# Tuning a minibinder against an OsmC family protein

The target, an OsmC family protein from Mycolicibacterium: MRRTPAVWGIQLSSLRLELEVDFDLRGFLDLDDSVRPGAKQIRVRVHVSSPTASVEQLHDLTDAVQERSPIRDTLANPVDVATTLVTQLP

The starting 87-residue binder: EKETITFSARQDPDDPNRVRFHGTLTQNSDGLDFALALERAYKHAMKRMDAAGGRVKFRTLEKVEERLEKKGGDPPVDVEVDEKIEE

Backbone model:
């Protein structure tokens, strides 16, 4: 079940999301096998304003929205990835 | 109604092996959908990182080849990408 500001009864007047992602180029560019290729860290900064909500309400809303984000959850937790090679038989 | 998306990639000045991708998504309108905006921000960041990764690899290979010809040199990557998208 998806949660939104309207479900929480909170009106937002502005929203700005900043995302930063760090990579180690030794892994990203395949220069060092001991360094994994993926992102080292993802950081999110949320800038939000509301004519009616308190800071605590905005904090709770932000936590709830982040917790239920499918993409954030996929990035933040291990995901089993199975690969099957399918070729044409000679 | 207006949504602004920015994207940049910069080599970390303190660590030449690190590239930092930075993206923003801004919405200034009534009826904002925080959950949707968050998902779109993640999606845009992932899409831009994938596209920028190709440009980073290309620039890195050119600089490595140049350094081999000069027999030396330090940061292997010099990345600078700026984008702004309005919808």
């Amino acid at each position: 079940m998806r949660r939104t500001p309207a479900v929480w009864g909170i009106q937002l007047s502005s929203l700005r999301l900043e995302l930063e992602v760090d990579f180690d180029l030794r892994g990203f560019l395949d220069l060092d096998d001991s360094v994994r290729p993926g992102a080292k860290q993802i950081r999110v900064r949320v800038h939000v304003s509301s004519p009616t909500a308190s800071v605590e309400q905005l904090h709770d809303l932000t936590d709830a929205v982040q917790e239920r984000s499918p993409i954030r959850d996929t990035l933040a937790n291990p995901v089993d990835v199975a690969t099957t090679l399918v070729t044409q038989l000679p | 109604e207006k949504e602004t998306i920015t994207f940049s990639a910069r080599q970390d000045p303190d660590d030449p092996n690190r590239v930092r991708f930075h993206g923003t998504l801004t919405q200034n309108s009534d009826g904002l959908d925080f959950a949707l905006a968050l998902e779109r921000a993640y999606k845009h960041a992932m899409k831009r990182m994938d596209a920028a990764g190709g440009r980073v690899k290309f620039r890195t290979l050119e600089k490595v080849e140049e350094r081999l010809e000069k027999k030396g040199g330090d940061p292997p990557v010099d990345v600078e990408v700026d984008e702004k998208i309005e919808e």

The binder's second strand pairs with a target strand running through L15, L17, L19, V21 and F23. Its first helix lies across the neighbouring hydrophobic surface, from target V65 and I71 to F28 and L29. All structures and shifts in binding here are computed, with none measured. Each mutant is made from, and compared with, the best design so far, and changes are always in the binder.

## 1. G23→P, L25→Q, D33→E, A45→D

Binder G23 and L25 make backbone hydrogen bonds to target L19 and L17. A45 grazes target L19, and D33 has no steady contact. Do these changes reduce predicted binding?

Yes, sharply, and no reliable pose emerges. Proline lacks the backbone NH used in strand pairing, and aspartate puts charge beside a leucine. Either could be responsible.

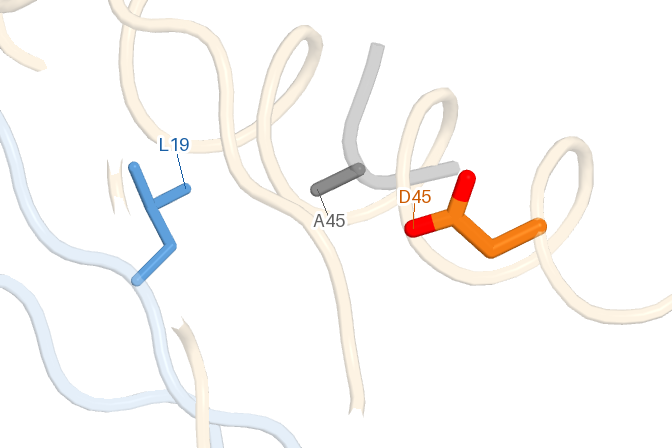
A45→D overlaid on the earlier pose near target L19, with the old side chain gray, the new one orange and target residues blue. Here and below, any dashes link polar atoms that lie close in one sampled model; the text follows the consensus of the predictions, so the two can differ.

## 2. R18→P, S29→T, L32→I, A35→M

Binder R18 rests on target D22, and L32 on L12 and S14. S29 brushes target S13, and A35 brushes R3 and V65. With budget only for predicted improvements, does this mutant qualify?

It doesn't; predicted binding plunges and the pose is uncertain. Proline may distort the pairing strand, though no change is isolated.

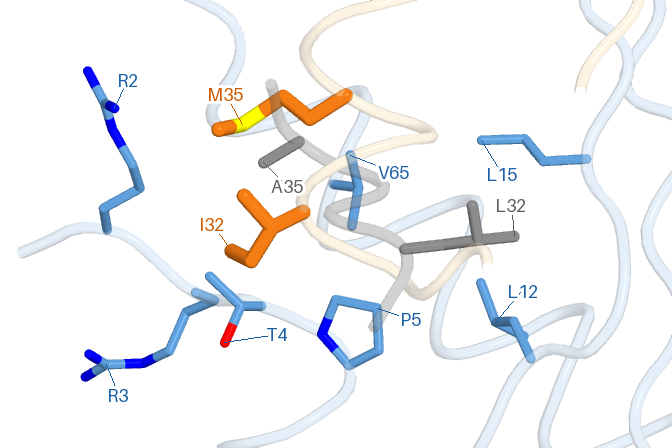
L32→I and A35→M overlaid on the earlier pose, near target R3, L12, L15 and V65.

## 3. E39→K

Binder E39 lies against target S69, P70 and I71, hydrogen-bonding to S69 and the I71 backbone. Does reversing its charge leave predicted binding intact?

Yes, essentially untouched. Lysine merely grazes target I71, so those bonds appear dispensable. E39 stays.

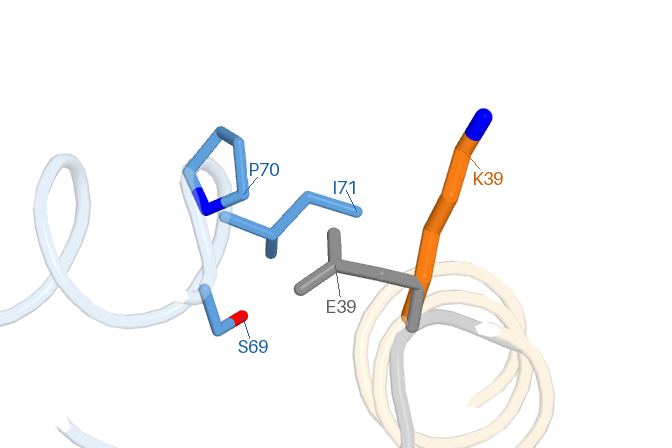
E39→K beside target S69, P70 and I71.

## 4. N17→D, D33→K

Binder N17 bonds to target L25 backbone to backbone and leans on R26. D33 has no regular partner. If both change, does predicted binding suffer?

Yes, severely, with no dependable pose. The contacts don't explain this, since aspartate would seem to suit a neighbouring arginine.

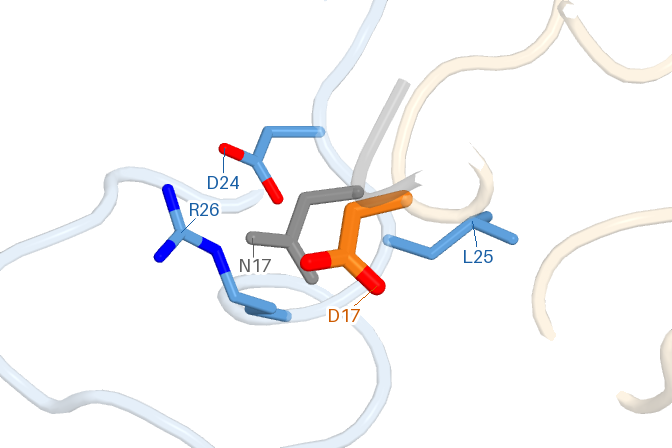
N17→D beside target D24, L25 and R26.

## 5. H22→R, D33→Y, L38→M, V56→L

Binder H22 touches target E20, L38 touches L17, V65 and Q66, and V56 touches F28. D33 makes no lasting contact. Do these changes reduce predicted binding?

Yes, greatly, and the model settles on no pose. Four bulkier or longer side chains may crowd the fit, but the cause is unresolved.

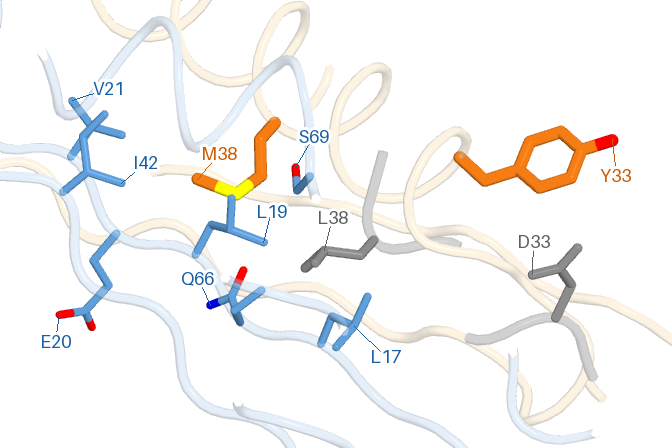
L38→M and D33→Y overlaid on the earlier pose, with target L17, Q66 and S69 among the residues drawn.

## 6. V19→L, G53→M

Binder V19 pairs with target F23 and contacts L25, while G53 scarcely reaches F28. Does this mutant earn a place in a budget reserved for improvements?

It does; predicted binding goes up. L19 keeps its contacts and adds target F28, while M53 settles against F23 and F28. Together they probably fill this hydrophobic patch better, although binder Y42 loses a hydrogen bond to target Q66. Both changes carry forward.

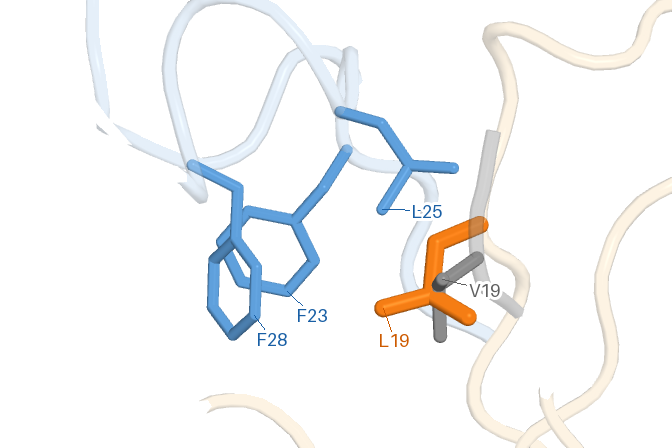
V19→L beside target F23, L25 and F28.

## 7. A35→V, M46→Y

Binder A35 skims target V65, and M46 sits on L19 and L75. Do these changes leave predicted binding intact?

Yes, it is about level. V35 now meets target V65 and Y46 adds I71, but binder Y42 loses I71 and L75. Gains and losses may cancel, and neither change is kept.

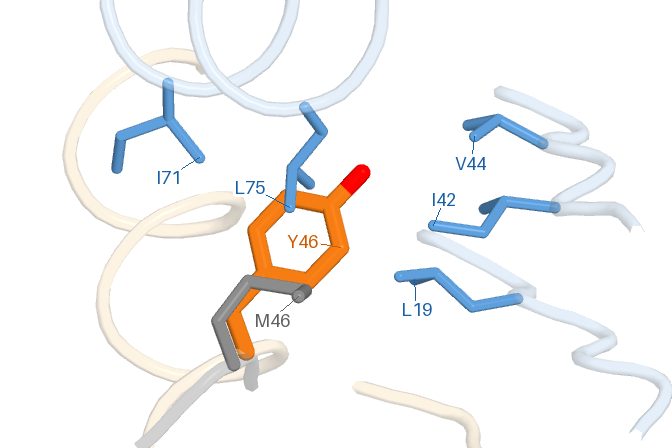
M46→Y among target L19, I71 and L75.

## 8. T60→L

Binder T60 rests on target L29. If it becomes leucine, does predicted binding suffer?

No, it holds steady. Leucine also reaches target F28, but extra contact at this edge seems to add little. T60 stays.

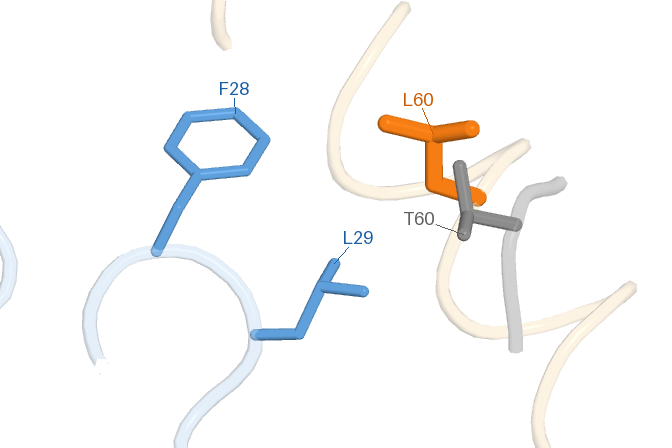
T60→L beside target F28 and L29.

## 9. L25→V

Binder L25 pairs with target L17 through the backbone. Does valine here reduce predicted binding?

No, it increases it. The pairing persists, binder S29 gains a backbone bond to target S13, and binder Y42 regains its bond to Q66. Valine's compact, nonpolar, strand-favoring side chain may help the strands align. V25 carries forward.

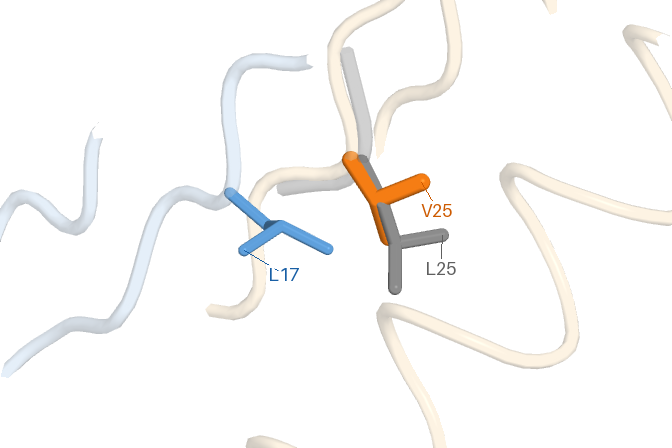
L25→V opposite target L17.

## 10. R20→W, Q27→E, A41→G, Y42→M

Binder R20 forms a salt bridge with target D22, Q27 pairs with L15, and A41 touches L17. Y42 contacts target L17, V44, Q66, I71 and R72. If only improvements are affordable, does this mutant qualify?

It doesn't; predicted binding falls steeply, leaving no trustworthy pose. Removing both the salt bridge and a well-surrounded aromatic ring is a plausible cause.

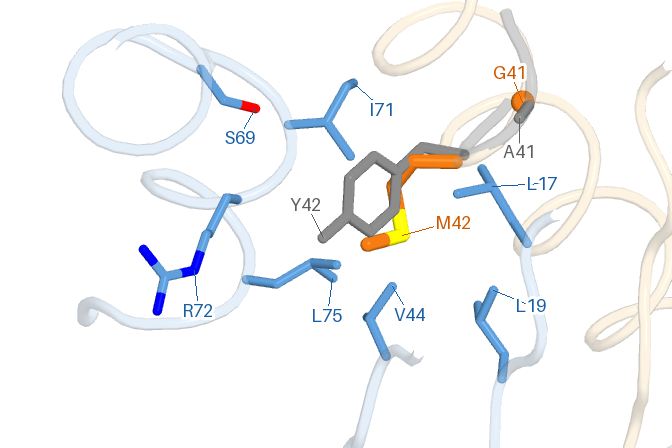
Y42→M and A41→G near target L17, V44, I71 and R72.

## 11. L68→D

Binder L68 lies against target L31. Does aspartate leave predicted binding intact?

No, it badly impairs it. D68 has no steady target contact, and binder L19 loses target F28. A charge probably suits this hydrophobic spot poorly and may unsettle the binder's helix.

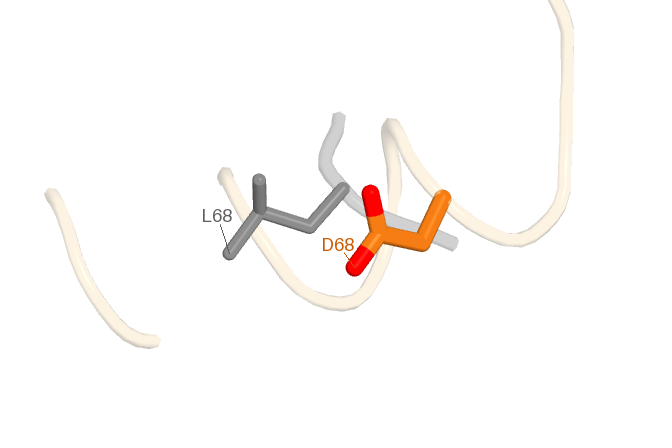
L68→D with the old binder overlaid on the new pose, and no target residue near enough to draw.

## 12. F34→I, V64→L

Binder F34 nestles among target L12, L15, V48, L61, T62 and V65, while V64 touches L31. If both change, does predicted binding suffer?

Yes, it declines. I34 retains only target L15 and V65, and L64 loses steady contact. Isoleucine likely underfills the pocket, though either change could contribute.

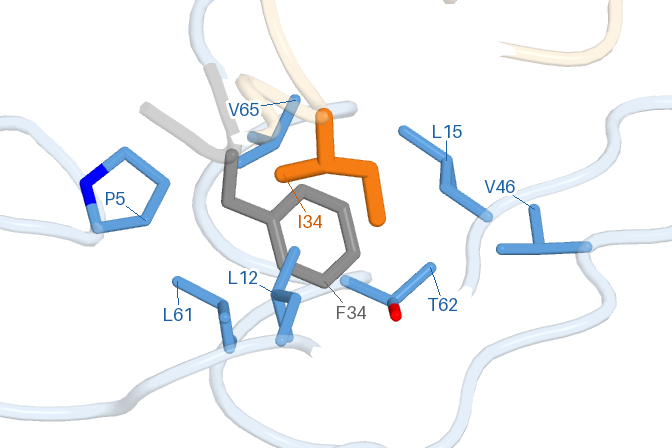
F34→I among target L12, L15, L61, T62 and V65.

## 13. P16→A, F21→W, A45→V, M49→L

Binder F21 pairs with target V21 and lies on F23, and M49 contacts V21. P16 grazes target L25, and A45 grazes L17. Do these changes reduce predicted binding?

Yes, they do. W21 keeps the backbone bond but trades target F23 for L19 and V21. V45 reaches target L19, while L49 only skims V21 and F23. Looser packing there may outweigh the additions.

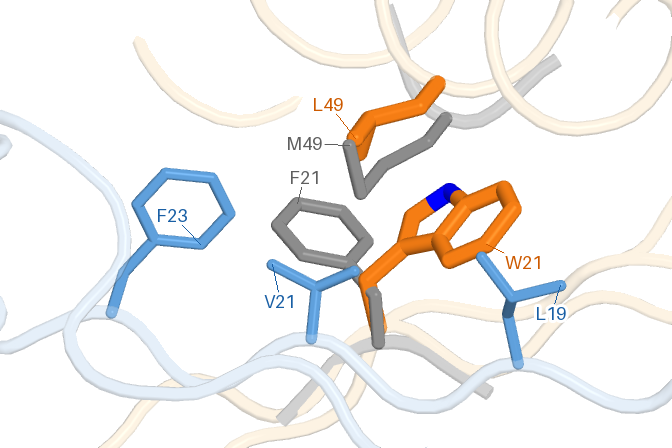
F21→W and M49→L beside target L19, V21 and F23.

## 14. L19→E, R20→E, V25→Y, S29→N

Binder L19, V25 and S29 pair with target F23, L17 and S13. L19 also contacts target L25 and F28, and R20 bridges to D22. Does this mutant qualify for the improvements-only budget?

It doesn't; predicted binding drops heavily. The pose shifts, and all three pairings and the salt bridge vanish. Glutamates facing a hydrophobic patch and an aspartate are likely contributors.

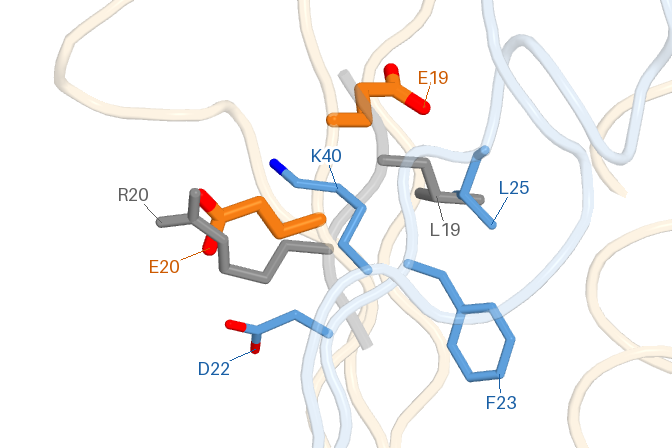
R20→E and L19→E near target D22, F23, L25 and K40, with the old binder overlaid on the new pose.

## 15. P16→Y, V25→T, T60→I, P75→Y

Binder P16 brushes target L25, and P75 rests on it. V25 pairs with target L17, and T60 just reaches L29. Do these changes leave predicted binding intact?

No, they impair it greatly. T25 still pairs, I60 presses on target L29, and Y75 moves to L31, but binder S29 loses its bond to target S13. Replacing two prolines could disturb the loops, and threonine adds polarity to the strand; the effects cannot be separated.

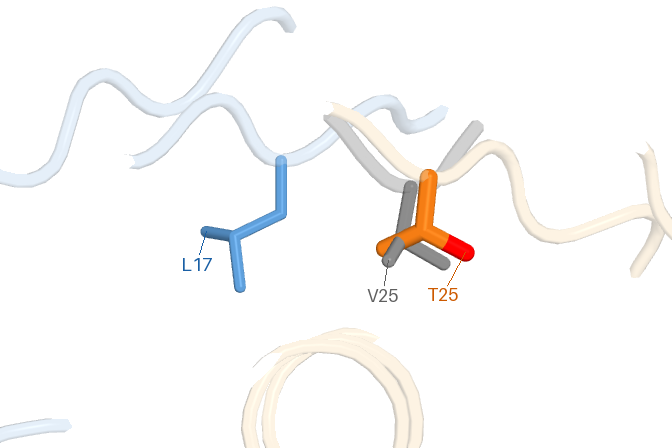
V25→T opposite target L17.

## 16. R20→M

Binder R20 bridges to target D22 but also sits near the like-charged R43. If it becomes methionine, does predicted binding suffer?

Yes, it falls. M20 only brushes target V21 and D22. Binder R18 takes over a bridge to D22, apparently without making up the loss. Arginine at 20 seems worth the nearby repulsion.

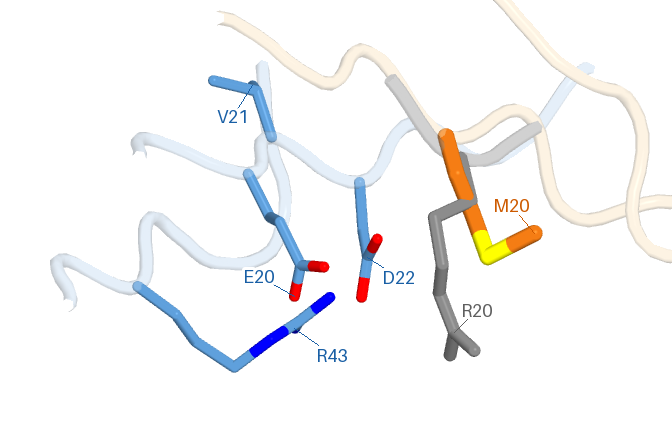
R20→M near target V21, D22 and R43.

## 17. N17→A, A37→V, L38→N, M49→I

Binder N17 pairs with target L25 and touches R26, and A37 grazes L15. L38 contacts target V65 and Q66, and M49 contacts V21. Do these changes reduce predicted binding?

No, they increase it. A17 keeps its contacts, V37 sits on target L15, and I49 spans V21 and F23. N38 touches target L17 and V65 and hydrogen-bonds to S69. Binder D15 and R18 gain salt bridges to target R26 and D24. Closer packing and new polar partners may share the credit, and all four changes carry forward.

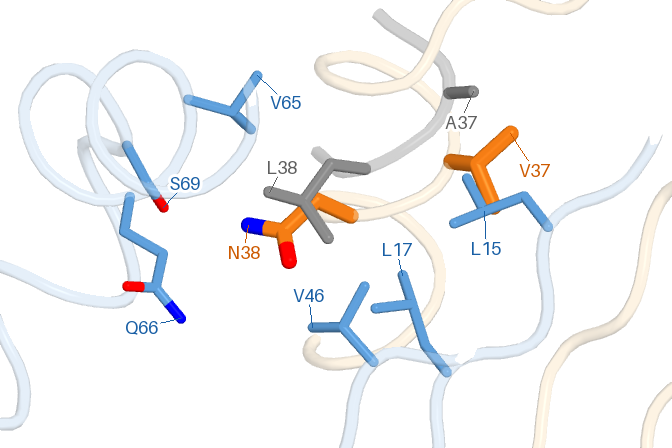
L38→N and A37→V near target L15, L17, V65 and S69.

## 18. K57→G

Binder K57 lies across target F28 and L29. With funds only for improvements, does glycine qualify?

It doesn't; predicted binding goes down. G57 hardly reaches either residue. Lysine's hydrocarbon stem probably covers them, and glycine may also loosen the helix.

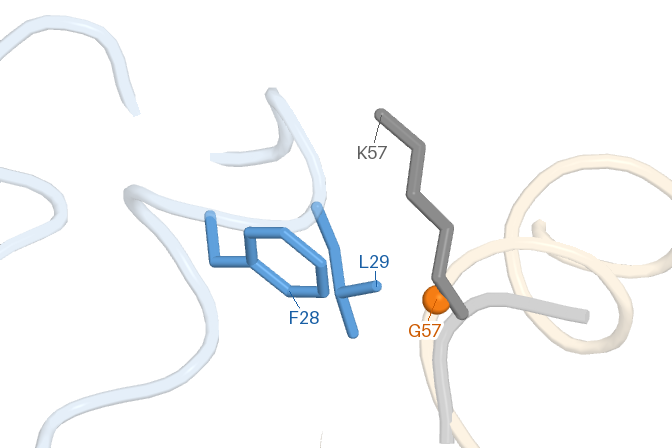
K57→G beside target F28 and L29.

## 19. R20→I, V25→P

Binder R20 bridges to target D22, and V25 pairs with L17. Do these changes leave predicted binding intact?

No, the predicted loss is large and no credible pose remains. Isoleucine cannot form the bridge and proline cannot donate a backbone hydrogen bond, so both probably cost something.

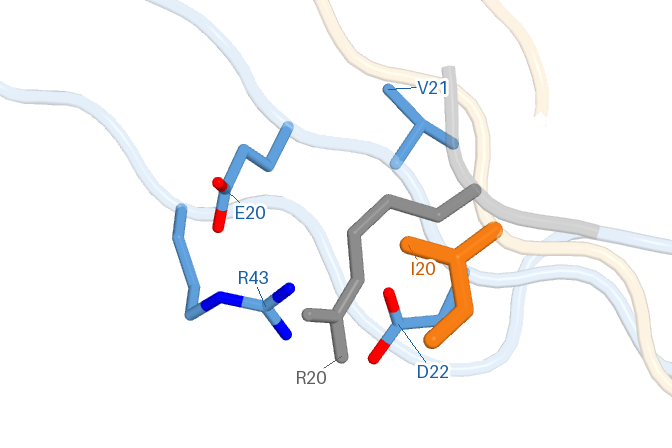
R20→I near target V21, D22 and R43.

## The resulting design

The best design overall is mutant 17: EKETITFSARQDPDDPARLRFHGTVTQNSDGLDFALVNERAYKHAMKRIDAAMGRVKFRTLEKVEERLEKKGGDPPVDVEVDEKIEE

It carries N17→A, V19→L, L25→V, A37→V, L38→N, M49→I and G53→M. Its modelled interface is confident, and it is predicted to bind far better than the starting design.

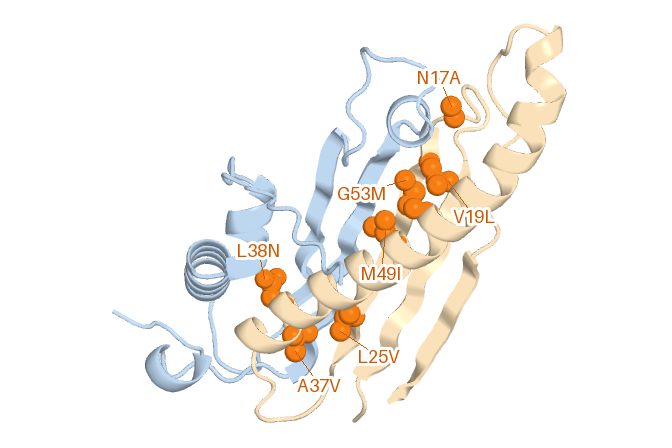
The final complex, with the target pale blue, the binder pale orange and side chains that differ from the start as orange spheres.

## What this target wants

The predictions favor unbroken backbone pairing along binder positions 17 to 27, with valine at 25 and arginine at 20 facing target D22. They favor hydrophobic cover for target V21, F23, L25, F28 and L29, supplied by binder L19, F21, I49, M53 and the stem of K57, and they favor keeping leucine at 68. Binder F34 fills the pocket by target L12, L15 and V65, Y42 covers I71 and R72, V37 meets L15, and N38 offers S69 a polar partner. Only positions 20, 25, 57 and 68 among these are tested alone.

The predictions argue against proline in the pairing strand, acidic residues against hydrophobic patches, and glycine at 57. Every mutant that alters binder D33 also fares poorly, though always alongside other changes. Positions 39 and 60 tolerate the substitutions tried, and extra contacts alone do not ensure better predicted binding.